Client: The target is a minor capsid protein from Staphylococcaceae, possibly just one domain of it. Its site mixes aromatic and aliphatic side chains with charges of both signs, so how does a nanobody cover the greasy parts while suiting the polar ones?

The target sequence is: MIEDNLRLILIDNIDADMTWSVNHSTLKDDSVTVYNSGGDKPSSYEGVFESPQYQVIVKSSNYDKATDIANKIYHLLHKFSNERITVDYDTVQVDYKIYLITALHTPLLLGVNNDDVMEYSLNFKAEILKLSERLK

The starting nanobody is: EVQLVESGGGVVQPGGSLRLSCAASGSISSFEVTAWYRQAPGKQRELVALIVRTDITDSADSVKGRFTISRVNAKDTVYLQMNSLRPEDTALYYCYMKRTEYGRYVHYWGQGTLVTVSS

Modelled complex:
């Protein structure tokens, strides 16, 4: 899934002691999770331009760490451009080109939960193109 | 609603040039993606060239170096300059634009303009 490659981009560029996951997190503290939050309608045309959306949730009981990581993710992904990725599915590989990722807003503090864990929400829109698909 | 109207198609010899125009019925400054697609007989519609925002451009490998997309917001028009045309470039060429309206993605397509490359 593309959100897994987005997670890998974050891991490669942000040096932080966090658990990095996609679409599900069982961890309460020191976690970053990338969710696919929908986006544009799918199309049957070859080379169709897609505009998926992603949510990134940052959790930490260290409030300065939560804020710092949320801001780092924001500055990394806002206007992130011109990246080619390969996504491995069970039976196929698919190449994509990420033309632009933009933040839909600055980091949004959701608050501090009952376990004293601070949570931030970041929301992004990506403009991507499916380039090719290969059987494994 | 915005309507897109393509023009500039026609019959041209191999090696020739054409410039396609896509006139919008309203402002194009808010469009996030503008592109040209083409569909040859018996083939699927394929991306030819694109602009993301105002200045991130790309084109399909088959036309790279020969075709150039441009966008003039003041004229509400997108262009495709096609040089060194080949018979395999024969297709119906479509203008495409996409933007967010009221929190939703809206896609606009023109009706197409025919390009025929033949001797």
């Amino acid at each position: 899934m593309i959100e897994d490659n987005l997670r890998l981009i974050l891991i490669d560029n942000i040096d932080a002691d966090m658990t990095w996951s996609v679409n599900h997190s069982t961890l309460k503290d020191d976690s970053v999770t990338v969710y696919n939050s929908g986006g544009d309608k799918p199309s049957s045309y070859e080379g169709v331009f897609e505009s998926p959306q992603y949510q990134v949730i940052v959790k930490s009981s260290n409030y300065d760490k939560a804020t710092d990581i949320a801001n780092k993710i924001y500055h990394l992904l806002h206007k992130f451009s011109n990246e080619r990725i390969t996504v491995d599915y069970d039976t196929v590989q698919v190449d994509y080109k990420i033309y632009l990722i933009t933040a839909l807003h600055t980091p949004l503090l959701l608050g501090v939960n009952n376990d004293d864990v601070m949570e931030y929400s970041l929301n992004f829109k990506a403009e991507i193109l499916k380039l090719s698909e290969r059987l494994k | 609603e915005v309507q897109l109207v393509e023009s500039g198609g026609g019959v041209v010899q191999p090696g020739g040039s054409l410039r396609l125009s896509c006139a919008a019925s309203g402002s194009i400054s808010s469009f996030e993606v503008t592109a040209w697609y083409r569909q040859a007989p018996g083939k699927q519609r394929e991306l030819v060239a694109l602009i993301v925002r105002t200045d991130i451009t790309d084109s399909a490998d088959s036309v790279k170096g020969r075709f150039t997309i441009s966008r003039v917001n003041a004229k509400d028009t997108v262009y495709l300059q096609m040089n060194s045309l080949r018979p395999e470039d024969t297709a119906l060429y479509y203008c495409y634009m996409k933007r967010t309206e009221y929190g939703r993605y809206v896609h606009y397509w023109g009706q197409g303009t025919l390009v025929t490359v033949s001797s």

Consultant: All the structures are computed, and every statement about binding is inferred from them without measurement. Numbering runs sequentially along each chain, with no antibody scheme. The nanobody's CDR2 lies against the target's Phe49, Tyr99 and Leu100, while CDR1 and CDR3 meet the target's Asp40, Lys125 and Glu127. Each replacement is in the binder and is compared with the parent sequence, the best design up to that point.

Client: What happens with Val52→Ala and Arg53→His in CDR2?

Consultant: Predicted binding is reduced. In the parent sequence, Val52 rests against the target's Tyr99, Leu100 and Glu127, and Arg53 against its Leu100. The variant has no reliable placement. Alanine may leave a gap, but the two effects cannot be separated.

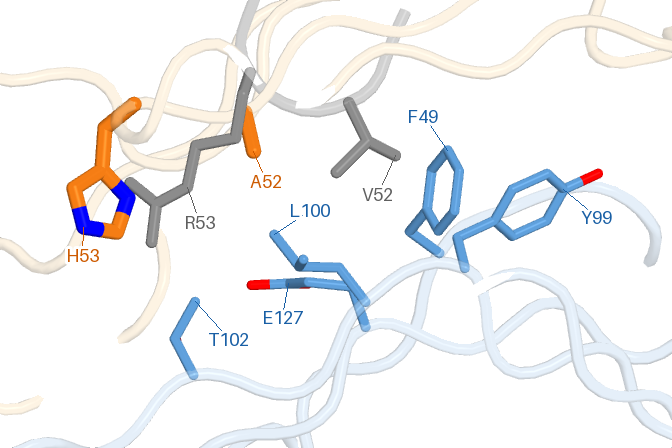
Val52→Ala and Arg53→His near the target's Tyr99, Leu100 and Glu127, with old side chains gray, new ones orange and target residues blue. These views use one predicted model apiece and draw its polar contacts as dashes; the text follows the consensus of the predictions, so the two can differ.

Client: And Val52→Phe alone?

Consultant: This is predicted to destabilize the complex, and the binder's position becomes uncertain. An aromatic ring is probably too bulky for the space valine fills beside the target's Tyr99 and Leu100.

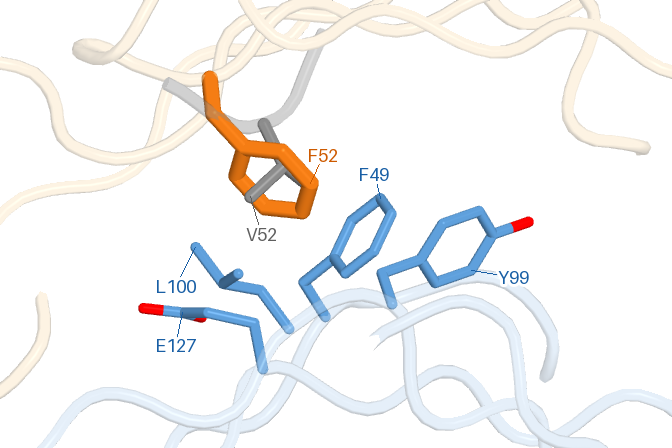
Val52→Phe with the target's Phe49, Tyr99, Leu100 and Glu127.

Client: What about Asp58→Tyr in CDR2 with His107→Lys in CDR3?

Consultant: The pair is a predicted loss. Asp58 forms a salt bridge with the target's Lys97 and both hydrogen-bonds to and leans on its Tyr99, while His107 hydrogen-bonds to the target's Asp40. No dependable arrangement emerges for the variant. Tyrosine cannot supply the salt bridge, though either replacement could be responsible.

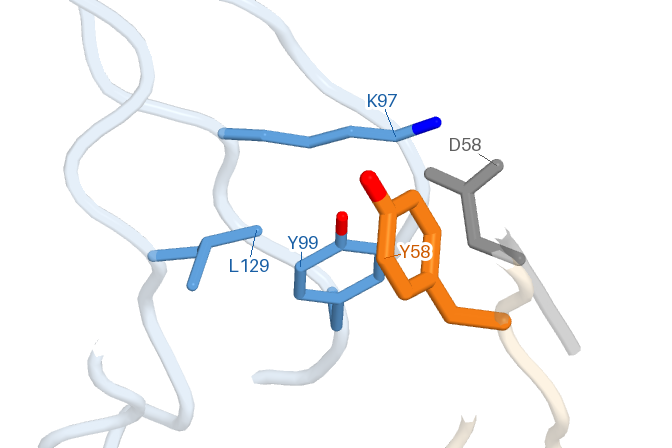
Asp58→Tyr beside the target's Lys97, Tyr99 and Leu129.

Client: How does Glu32→Tyr in CDR1 fare with Val52→Trp?

Consultant: Together they are predicted to weaken binding. Glu32 pairs with the target's Lys125, although it also lies near the like-charged Glu127. The variant's fit is unresolved, but it plausibly suffers from losing that charge pair, from crowding at position 52, or both.

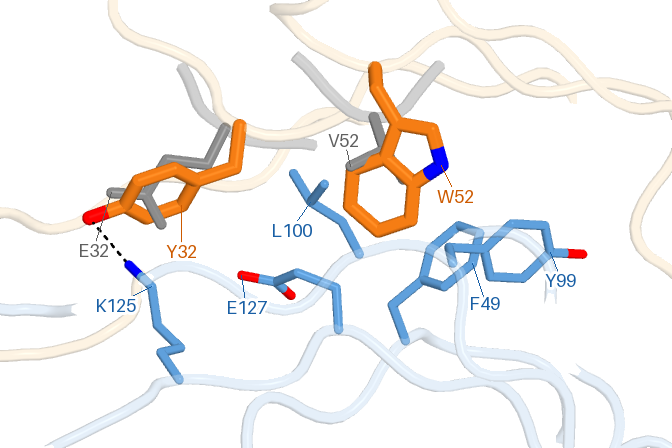
Val52→Trp and Glu32→Tyr among the target's Tyr99, Leu100, Lys125 and Glu127.

Client: What does Arg53→Gly do?

Consultant: Predicted binding is improved, and this variant becomes the parent sequence. Arginine touches the target's Leu100, whereas glycine makes no lasting contact, and the binder's Thr100 also loses its hydrogen bond to the target's Lys125. The contacts do not explain the gain; glycine may let CDR2 bend more comfortably.

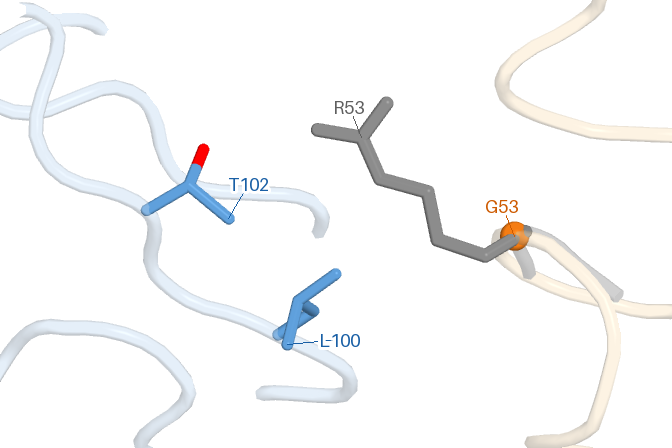
Arg53→Gly near the target's Leu100 and Thr102.

Client: Suppose Leu50→Arg in CDR2 comes with Tyr105→Asp in CDR3?

Consultant: That is a large predicted loss. Leu50 sits against the target's Phe49 and Tyr99. Tyr105 covers the target's Gly39, Asp40, Ser51 and Lys125 and hydrogen-bonds to its Ser51 backbone. The variant cannot be placed with confidence. Burying arginine against aromatic rings could be costly, but neither replacement is tested alone.

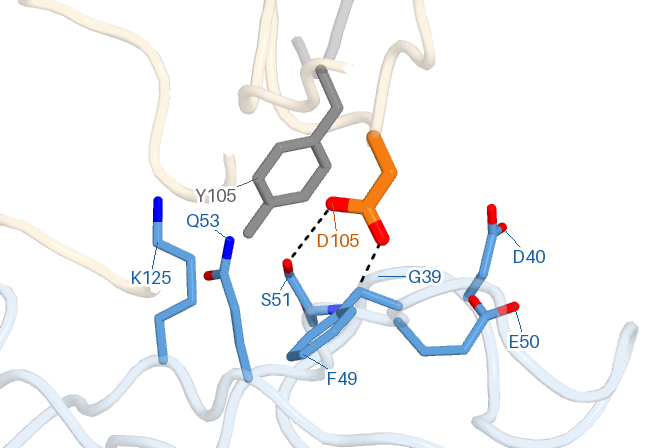
Tyr105→Asp with the target's Gly39, Asp40, Ser51 and Lys125.

Client: And Lys98→Arg in CDR3?

Consultant: Predicted binding is essentially unchanged, so Lys98 stays. Lysine forms salt bridges with the target's Asp40 and Glu127 and a hydrogen bond with its Ser51. Arginine keeps the Glu127 and Ser51 links, gives up Asp40 and approaches the target's positive Lys125. Either base seems able to serve here.

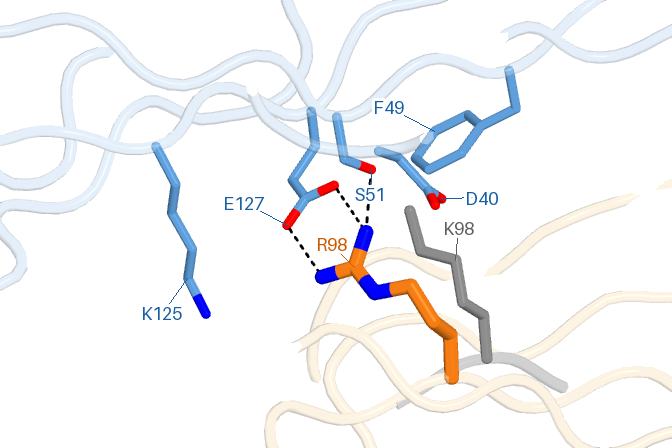
Lys98→Arg among the target's Asp40, Ser51, Lys125 and Glu127.

Client: What about reversing a charge with Glu32→Lys?

Consultant: The reversal is predicted to weaken binding, and it leaves no trustworthy model of the complex. Lysine might suit the target's Glu127, but it would face the target's Lys125 with repulsion in place of a salt bridge.

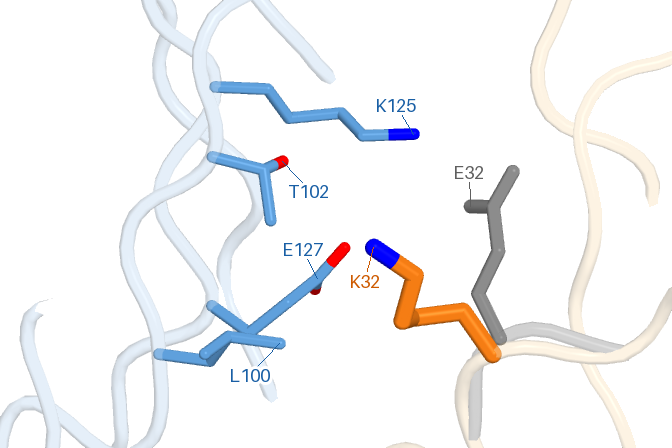
Glu32→Lys near the target's Lys125 and Glu127.

Client: And Glu32→Trp?

Consultant: Predicted binding is reduced. Tryptophan lies across the target's Leu100, Thr102 and Lys125, but that added surface apparently does not repay the lost salt bridge to Lys125.

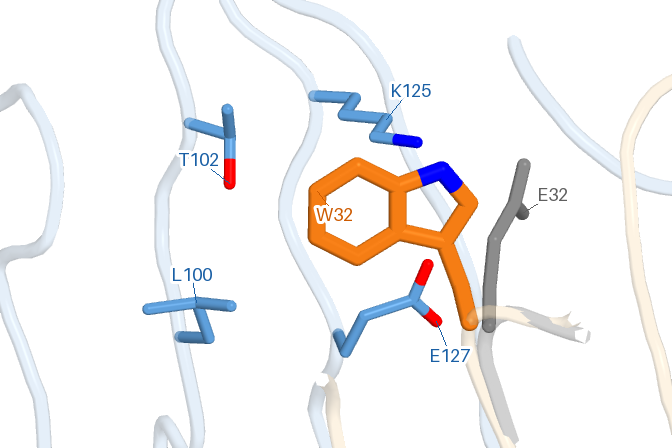
Glu32→Trp with the target's Leu100, Thr102 and Lys125.

Client: How about Glu32→Asp with Tyr105→Asn?

Consultant: The combination is predicted to stabilize the complex, and both enter the parent sequence. Asp32 keeps the salt bridge to the target's Lys125 and remains near its Glu127. Asn105 covers less than tyrosine, but still touches the target's Asp40, keeps the bond to its Ser51 backbone and adds one to that side chain. The binder's Trp109 leaves the target's Tyr45. Compact polar groups may fit better, though neither replacement can take the credit alone.

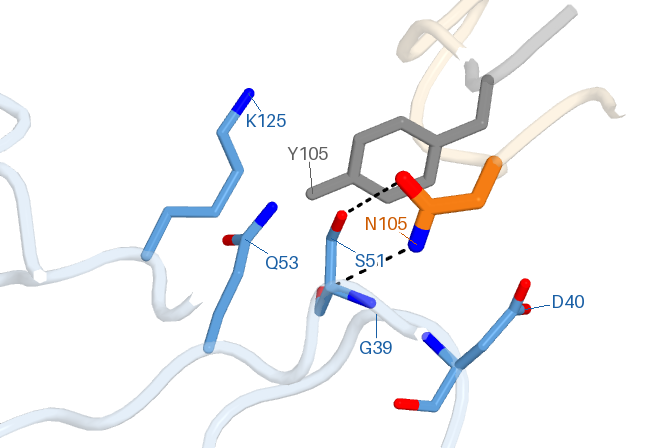
Tyr105→Asn beside the target's Gly39, Asp40, Ser51 and Lys125.

Client: From there, what does Asp32→Lys give?

Consultant: It gives a predicted loss. Lys32 rests against the target's Glu127 without forming a salt bridge, and the pairing with its Lys125 disappears. The binder's Asn105 gains a hydrogen bond to Lys125, seemingly too little to compensate.

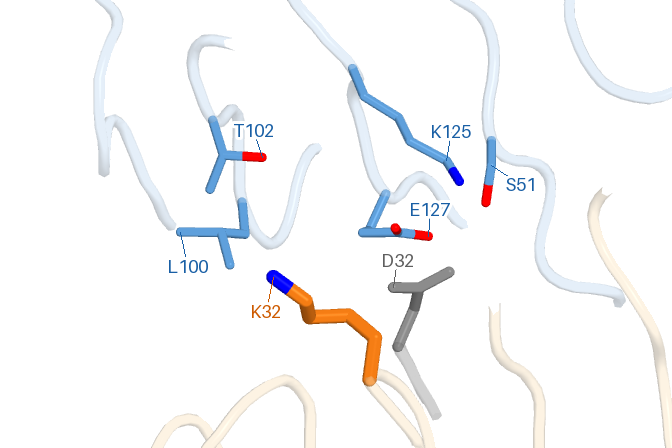
Asp32→Lys near the target's Ser51, Lys125 and Glu127.

Client: What happens with Asp58→Gly?

Consultant: Predicted binding is sharply reduced, with no convincing placement of the binder. Glycine has no side chain to pair with the target's Lys97 or hold its Tyr99. Since this is the only replacement, it suggests that Asp58 anchors CDR2.

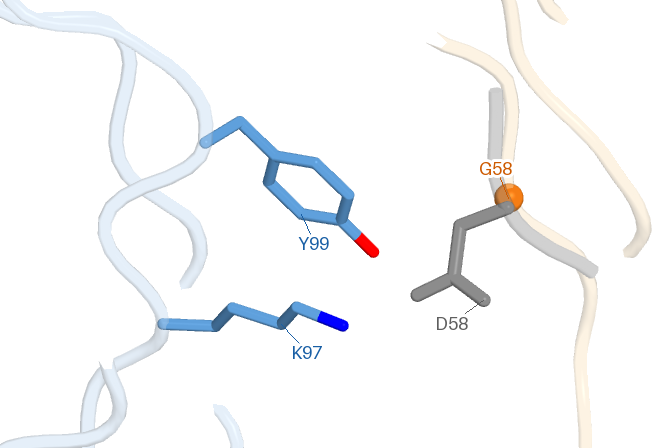
Asp58→Gly beside the target's Lys97 and Tyr99.

Client: And Leu50→Val?

Consultant: This is a predicted gain, and Val50 is carried forward. Like leucine, it touches the target's Phe49 and Tyr99. In CDR3, the binder's Tyr96 and His107 now reach the target's Val48, and Tyr96 hydrogen-bonds to the backbone of its Phe49. The shorter side chain may let that target loop settle closer.

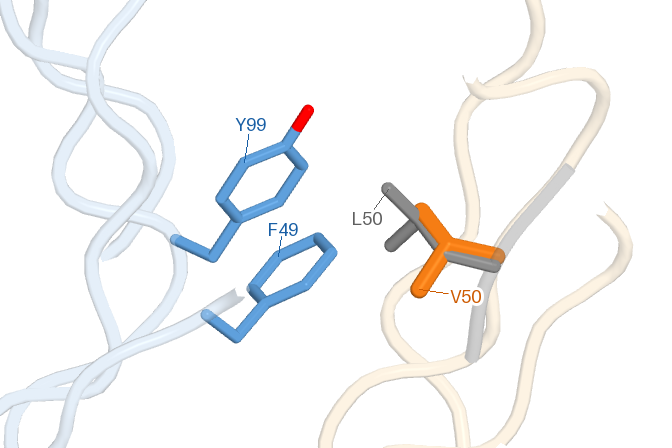
Leu50→Val against the target's Phe49 and Tyr99.

Client: What about Val52→Ile?

Consultant: It is predicted to destabilize the complex. Isoleucine keeps valine's contacts with the target's Tyr99, Leu100 and Glu127 and also reaches its Phe49, but the binder's Asp58 loses its hydrogen bond to Tyr99. Even one extra carbon may disturb the fit, consistent with the result for phenylalanine.

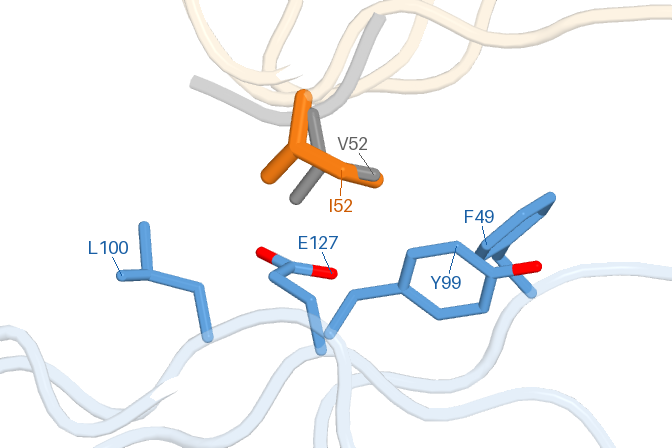
Val52→Ile among the target's Phe49, Tyr99, Leu100 and Glu127.

Client: How do Asp58→Lys and Tyr96→Lys behave together?

Consultant: They are predicted to weaken binding greatly, and the nanobody docks differently. Lys58 lies on the target's Glu133 and Leu135, away from its Lys97 and Tyr99. Lys96 pairs with the target's Asp90, abandoning its Val48 and Phe49. Repulsion from Lys97 and the loss of the tyrosine could each contribute.

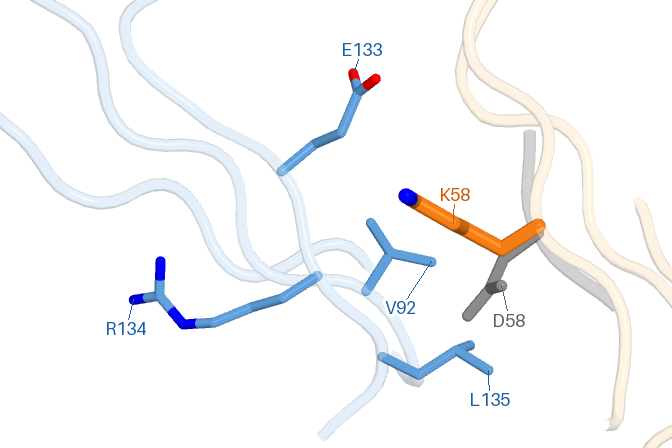
Asp58→Lys near the target's Glu133 and Leu135, with the old binder laid onto the new pose.

Client: And Asp58→Gln?

Consultant: Predicted binding is reduced. Glutamine still touches the target's Tyr99 but no longer hydrogen-bonds to it, and the salt bridge to its Lys97 becomes a neutral hydrogen bond. The binder's Trp109 also loses contact with the target's Val48. Polarity alone appears to be an incomplete substitute for the carboxylate.

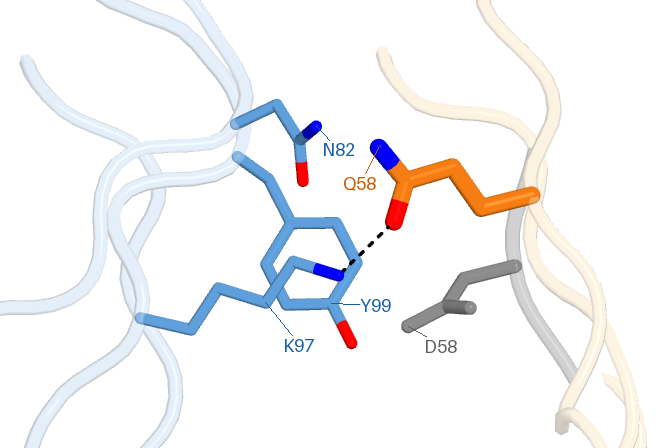
Asp58→Gln with the target's Asn82, Lys97 and Tyr99.

Client: What comes of Val33→Ser in CDR1 with Asn105→Asp?

Consultant: They are predicted to strengthen binding, and both are kept. Serine touches the target's Phe49, as valine does. Asp105 trades asparagine's hydrogen bonds to the target's Asp40 and Ser51 side chains for one to the Ser51 backbone, and rests against its Asp40 and Glu50. With like charges so close, the contacts do not readily explain the gain, and neither replacement is isolated. Still, Asp105 is tolerated here, which casts suspicion on Arg50 in the earlier pair.

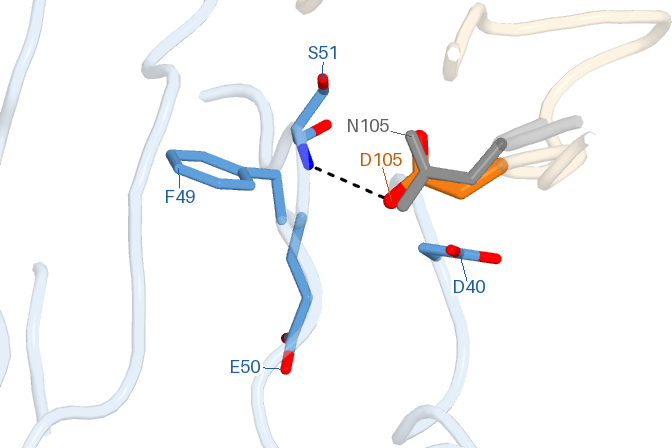
Asn105→Asp near the target's Asp40, Glu50 and Ser51.

Client: Which design is best overall?

Consultant: That variant, which carries Glu32→Asp, Val33→Ser, Leu50→Val, Arg53→Gly and Tyr105→Asp relative to the start. Its predicted binding is greatly improved, although the modelled interface is only moderately certain.

Its sequence is: EVQLVESGGGVVQPGGSLRLSCAASGSISSFDSTAWYRQAPGKQRELVAVIVGTDITDSADSVKGRFTISRVNAKDTVYLQMNSLRPEDTALYYCYMKRTEYGRDVHYWGQGTLVTVSS

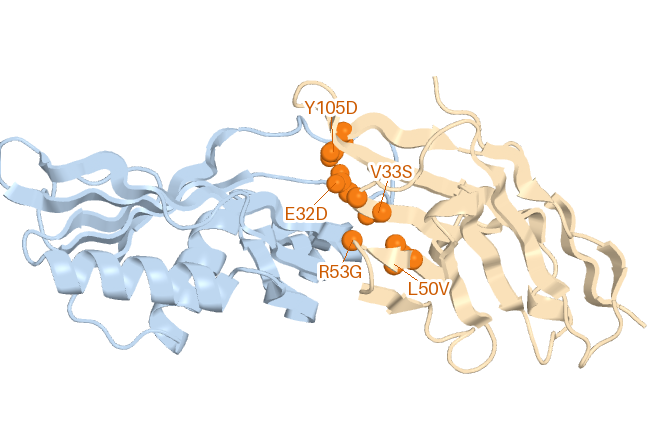
The whole final complex, with the target pale blue, the binder pale orange and side chains that differ from the start as orange spheres.

Client: So what does this target want from a binder?

Consultant: The predictions favor a compact hydrophobic center flanked by matched charges. Valines at binder positions 50 and 52 suit the target's Phe49, Tyr99 and Leu100. Binder position 58 needs an acid, here aspartate, for the target's Lys97 and Tyr99, and position 32 needs one for its Lys125. Lysine or arginine at binder position 98 serves the target's Glu127 and Ser51, while the binder's Tyr96 holds the loop at the target's Val48 and Phe49.

Glycine is favored over arginine at binder position 53. Serine at 33 and a small polar residue at 105 also fit, though the evidence comes only from paired replacements. The predictions argue against enlarging Val52, removing or reversing either acid at 32 and 58, and probably putting a charge at 50. Extra contact surface is no predicted advantage when it costs these polar pairings.